Researcher: The target is a Streptomyces nucleoside-triphosphatase: MSELALAFCTGNQGKFATAGEHLAPWGIEIEQVPLELDEIQTTSVEEIARHKAHQAFARLHRPLFVEDSGFYIEEFGGWPGPMVKHALEALGPAGLTHLADRTEKRTARFASAAVYVDADGQQHVFADDMRAPGTIAAVPLRGTGQRAWSDLWSVFIPQGADTTLSALPSEEQDRIFAQWRRTSVVAAMGAWLASHLDPHRVKV

The starting binder is a nanobody: QLQLVESGGGLVQAGGSLRLSCTASGSTSKMGWFRQGPGKEREFVAYIYRIGGSTYYADSVKGRFTISRDNAKNTLYLQMNSLKSEDTAVYYCAAGGILSPEDIVWGKGTRVTVSS

Where do they meet?

Modeller: All the structures and binding effects here are computed, not measured. Numbering runs sequentially along each chain, without an antibody scheme. Binder Phe34, Tyr47, Ala94 and Ile104 surround target Trp149, and binder Lys30 forms a salt bridge with target Asp151. The target's Arg142, Gln146 and helix bearing Lys85 and Glu89 extend the site.

Researcher: Binder Tyr56 rests against target Arg142. What does Tyr56→Gln do?

Modeller: It is expected to help, and is carried forward. Gln56 has no stable contact, while binder Leu99 gains a backbone hydrogen bond to target Trp153, so the benefit may be indirect.

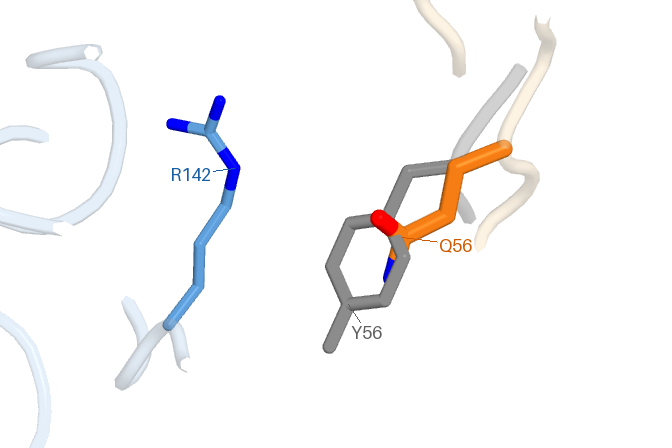
Tyr56→Gln beside target Arg142, with the old side chain gray, the new one orange and target residues blue. In every panel, a dashed line is a polar contact in that particular model; the text goes by what most predictions agree on, which may be fewer bonds.

Researcher: What about adding Ile98→Tyr, Asp103→Tyr and Ile104→Ala?

Modeller: Ile98 touches target Leu88 and bonds through its backbone to Ser150, Asp151 and Leu152. Asp103 grazes target Asn12, Gly14 and Lys15, and Ile104 covers target Gln146 and Trp149. This variant is expected to be a much weaker binder. No reliable pose emerges, so the cause cannot be traced to one mutation.

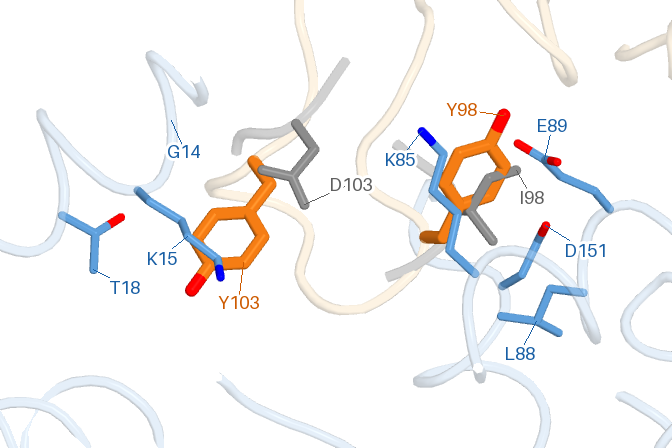
Ile98→Tyr and Asp103→Tyr, with target residues including Gly14, Leu88 and Asp151.

Researcher: And Asp103→Leu alone, given that light contact?

Modeller: That is expected to hurt. Leucine lies against target Gly14, Ala17 and Thr18, but the extra packing apparently does not make up for losing a small, charged side chain.

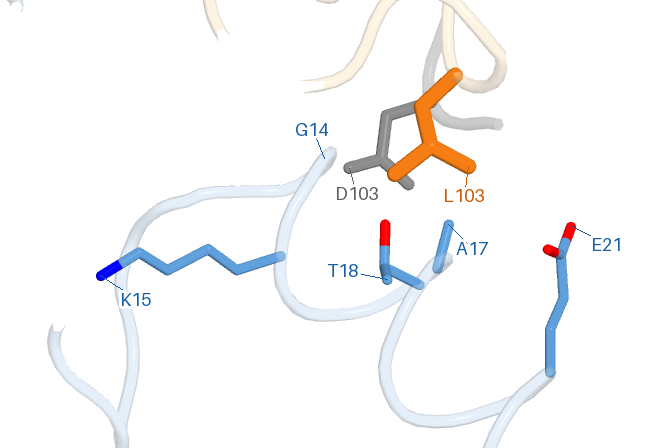
Asp103→Leu near target Gly14, Ala17 and Thr18, with the old binder overlaid on the new pose.

Researcher: Binder Ile51 skims target Glu89, and binder Gly97 skims target Trp149, Ser150 and Asp151. How do Ile51→His and Gly97→Leu fare?

Modeller: The pair is expected to give a weaker binder. His51 stays peripheral, and Leu97 makes a backbone hydrogen bond to target Trp149. Binder Phe44 gains contacts, but binder Tyr47 and Gly96 lose theirs with Trp149, which may outweigh the gains.

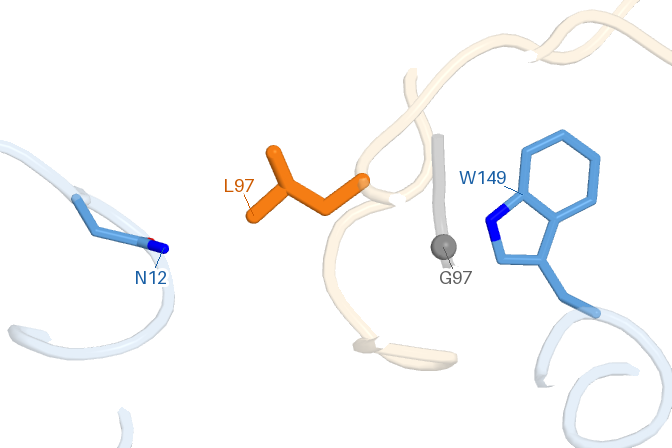
Gly97→Leu with target Asn12 and Trp149.

Researcher: What happens with Tyr49→Trp and Ile98→Leu?

Modeller: Tyr49 touches target Pro93 and hydrogen-bonds to Asp151, while Ile98 has its Leu88 contact and backbone bonds. These mutations are expected to help, and both are kept. Trp49 sits against target Leu88 and Asp151, and Leu98 retains the backbone bonds to Asp151 and Leu152. The larger ring may cover this surface better, though neither mutation is isolated.

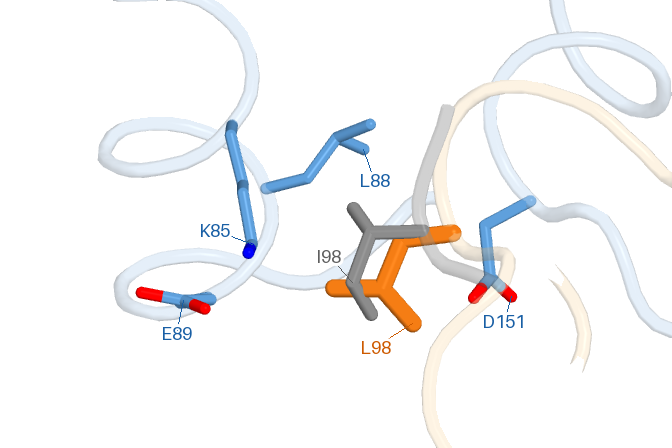
Ile98→Leu with target Lys85, Leu88, Glu89 and Asp151.

Researcher: Binder Tyr47 now leans on target Trp149, and binder Glu102 hydrogen-bonds to target Thr18. What of Tyr47→Pro with Glu102→Asp?

Modeller: They are expected to hurt badly. Yet Pro47 still meets Trp149, and Asp102 still bonds to Thr18. Binder Gly97 and Ser100 lose backbone bonds to target Ser150, suggesting a disturbed loop.

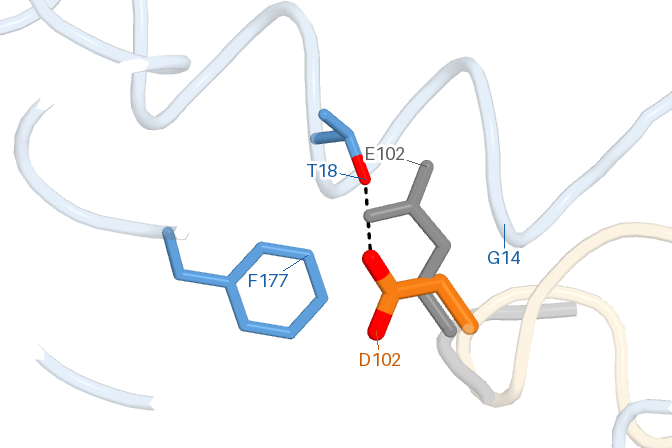
Glu102→Asp with target Gly14, Thr18 and Phe177.

Researcher: Suppose Tyr47→Pro comes with Gly96→Ser and Gly97→Arg instead?

Modeller: Besides Tyr47's contact with target Trp149, the glycines make backbone bonds to target Trp149 and Ser150, respectively. This variant is expected to be a stronger binder, and becomes the best design so far. Pro47 only brushes target Arg142, Ser96 brushes Trp149, and Arg97 has no stable partner. The pose shifts: binder Ser29 hydrogen-bonds to target Glu89, and binder Lys30 and Phe44 settle against target Asp151 and Arg142, although binder Leu98 loses its backbone bonds. The gain probably comes from this repositioning, with no single mutation clearly responsible.

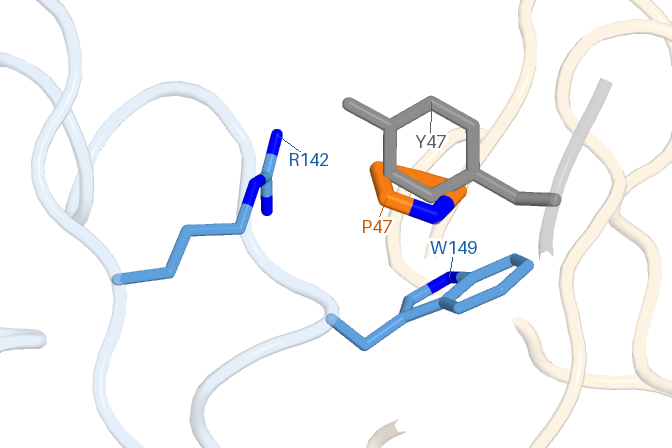
Tyr47→Pro with target Arg142 and Trp149.

Researcher: Binder Met31 hardly reaches target Trp149, while binder Ile104 presses against it. What about Met31→Phe and Ile104→Trp?

Modeller: A far weaker binder is expected, with no dependable pose. Two larger rings may crowd Trp149 or disturb the nanobody's own packing.

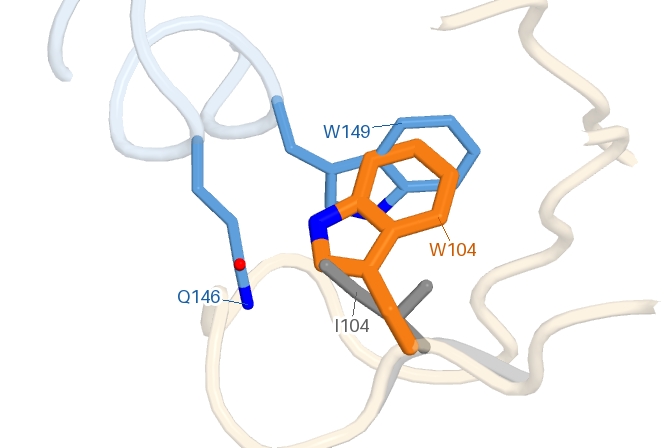
Ile104→Trp with target Gln146 and Trp149, overlaid on the earlier design's pose.

Researcher: Binder Glu102 now just grazes target Gly14. Does Glu102→Tyr matter?

Modeller: It is expected to hurt greatly. Tyr102 finds no lasting contact, binder Leu99 leaves target Lys85, and binder Asp103 loses its bond to target Gln13. Glutamate may therefore help position its neighbours.

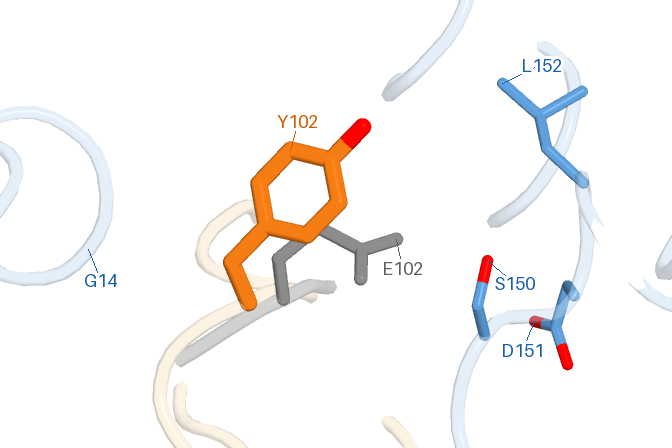
Glu102→Tyr with target Gly14, Ser150, Asp151 and Leu152.

Researcher: How about Lys30→Trp, Ala95→Val and Asp103→His?

Modeller: Lys30 pairs with target Asp151 and bonds to Trp149's backbone, Ala95 scarcely touches Trp149, and Asp103 bonds to target Gln13's backbone. The variant is expected to be a much weaker binder. It cannot be placed with confidence. Losing the salt bridge is one plausible cause among several.

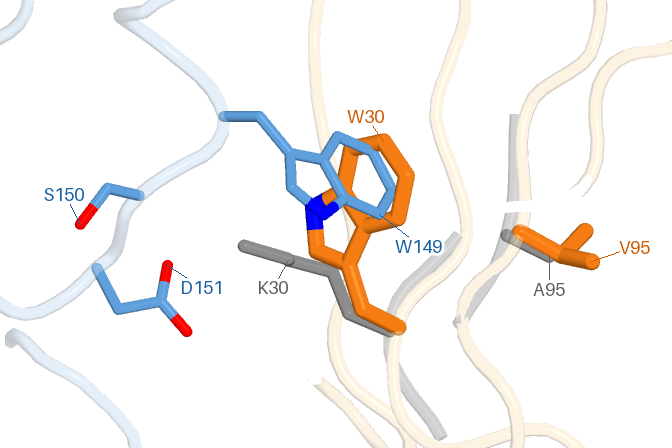
Lys30→Trp and Ala95→Val with target Trp149, Ser150 and Asp151, overlaid on the earlier design's pose.

Researcher: Binder Leu99 lies along target Lys85, His86 and Glu89. What does Leu99→Asp do?

Modeller: This mutation is expected to hurt. Asp99 holds no stable contact, and binder Pro101 loses its backbone bond to target Trp149. Aspartate probably lacks the nonpolar surface to cover that helix, and Glu89 may repel it.

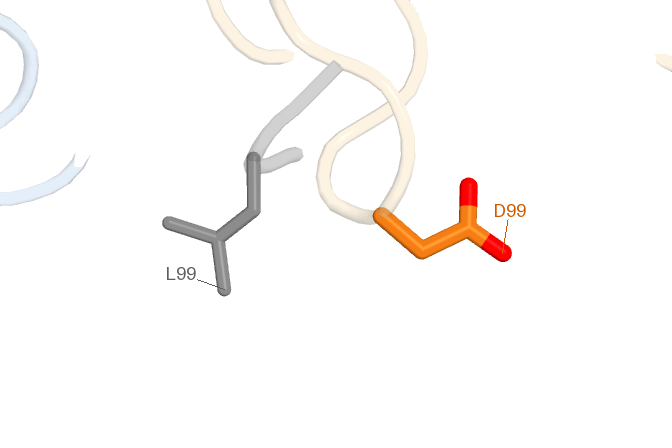
Leu99→Asp, with the old binder overlaid on the new pose and no target residue close enough to draw.

Researcher: And Lys30→Arg, Arg50→Gly and Leu99→Ile together?

Modeller: Lys30 and Arg50 form salt bridges with target Asp151 and Glu89, and Leu99 covers the helix. The combination is expected to hurt severely, and yields no trustworthy pose. Glycine cannot keep the Glu89 bridge, but the two conservative swaps could also contribute.

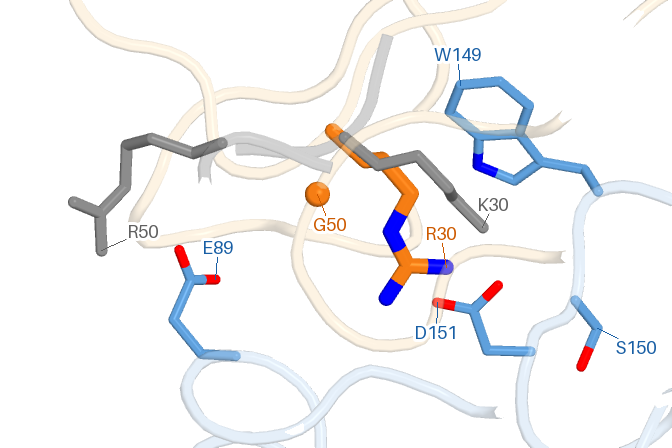
Lys30→Arg and Arg50→Gly with target Glu89, Trp149 and Asp151, overlaid on the earlier design's pose.

Researcher: What if Arg50→Gln, at that same bridge, accompanies Ala94→Leu, where alanine touches target Trp149?

Modeller: The result is expected to be a far weaker binder, with an uncertain pose. Glutamine removes the charge, and leucine may overfill the space beside Trp149. Either could be responsible.

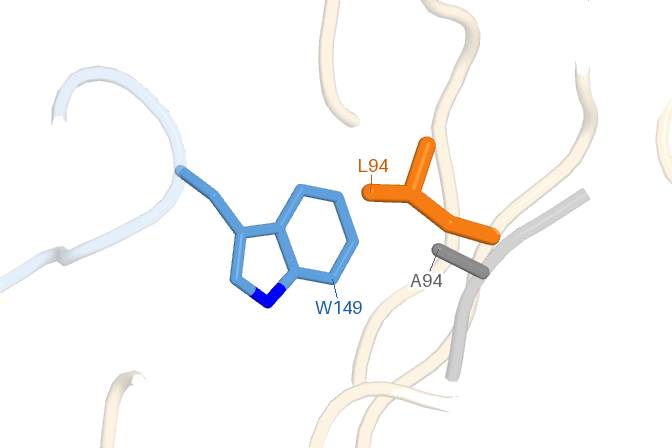
Ala94→Leu with target Trp149.

Researcher: Binder Asp103 touches target Gln13 and bonds to its backbone. How does Asp103→Tyr fare alone?

Modeller: It is expected to hurt substantially. Tyrosine touches Gln13 without the hydrogen bond, and binder Leu99 loses contact with target Lys85 and Glu89. The ring may displace the loop.

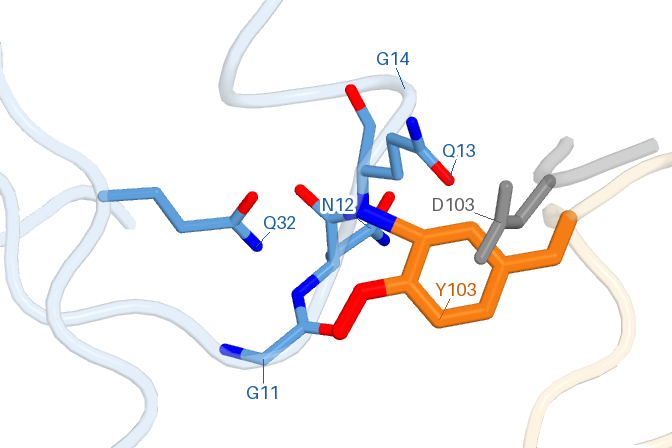
Asp103→Tyr with target residues including Asn12, Gln13 and Gly14.

Researcher: What about Trp49→Arg, Gln56→Tyr and Ser96→Asp?

Modeller: In the best design so far, Trp49 touches target Pro93 and bonds to Asp151, Gln56 bonds to target Arg142, and Ser96 brushes target Trp149. A weaker binder is expected. All three replacements make hydrogen bonds: Arg49 to the backbones of target Glu89 and Ala90, Tyr56 to that of target Gly143, and Asp96 to Trp149. These may not repay the lost Pro93 and Asp151 contacts, or those lost by binder Leu99 and Pro101.

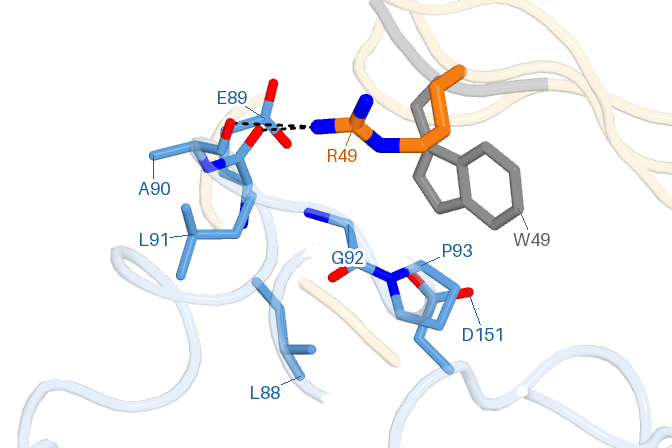
Trp49→Arg with target residues including Glu89, Ala90, Pro93 and Asp151.

Researcher: What does Asp103→Glu do, where aspartate bonds to target Gln13?

Modeller: It is expected to hurt sharply. The charge and hydrogen bond survive, but binder Ser29 loses its bond to target Glu89, and binder Leu99 leaves target Lys85 and Glu89. One extra methylene group seems enough to disturb contacts elsewhere.

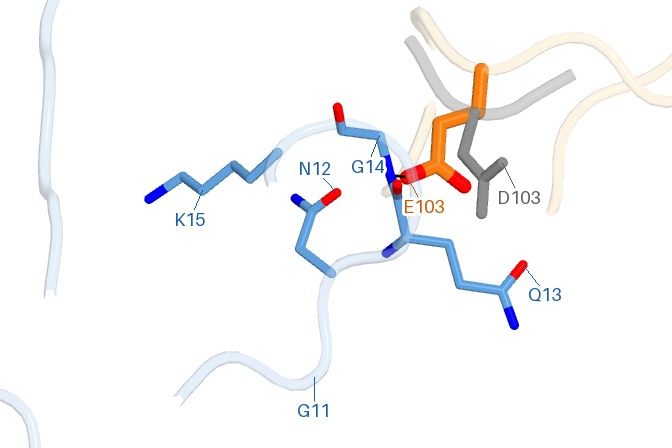
Asp103→Glu with target residues including Gln13, Gly14 and Lys15.

Researcher: Which design is best overall?

Modeller: The one carrying Tyr47→Pro, Tyr49→Trp, Tyr56→Gln, Gly96→Ser, Gly97→Arg and Ile98→Leu. It has a confidently modelled interface and is expected to be a much stronger binder than the starting design: QLQLVESGGGLVQAGGSLRLSCTASGSTSKMGWFRQGPGKEREFVAPIWRIGGSTQYADSVKGRFTISRDNAKNTLYLQMNSLKSEDTAVYYCAASRLLSPEDIVWGKGTRVTVSS

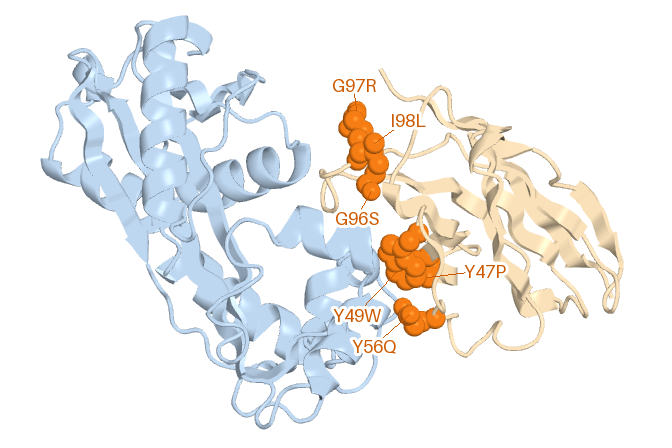
The final complex, with the target pale blue, the binder pale orange and the changed side chains as orange spheres.

Researcher: What does this target want from a binder?

Modeller: The predictions favor nonpolar packing around target Trp149, supplied by binder Phe34, Phe44, Ala94 and Ile104. Positive binder Lys30 and Arg50 pair with target Asp151 and Glu89, binder Trp49 covers target Pro93, and polar binder Gln56 meets target Arg142. Single mutations support glutamine over tyrosine at 56, leucine over aspartate at 99, glutamate over tyrosine at 102, and short aspartate over leucine, tyrosine or even glutamate at 103. Added bulk beside Trp149 and removal of the salt bridges also look best avoided, though that evidence comes only from combined mutations.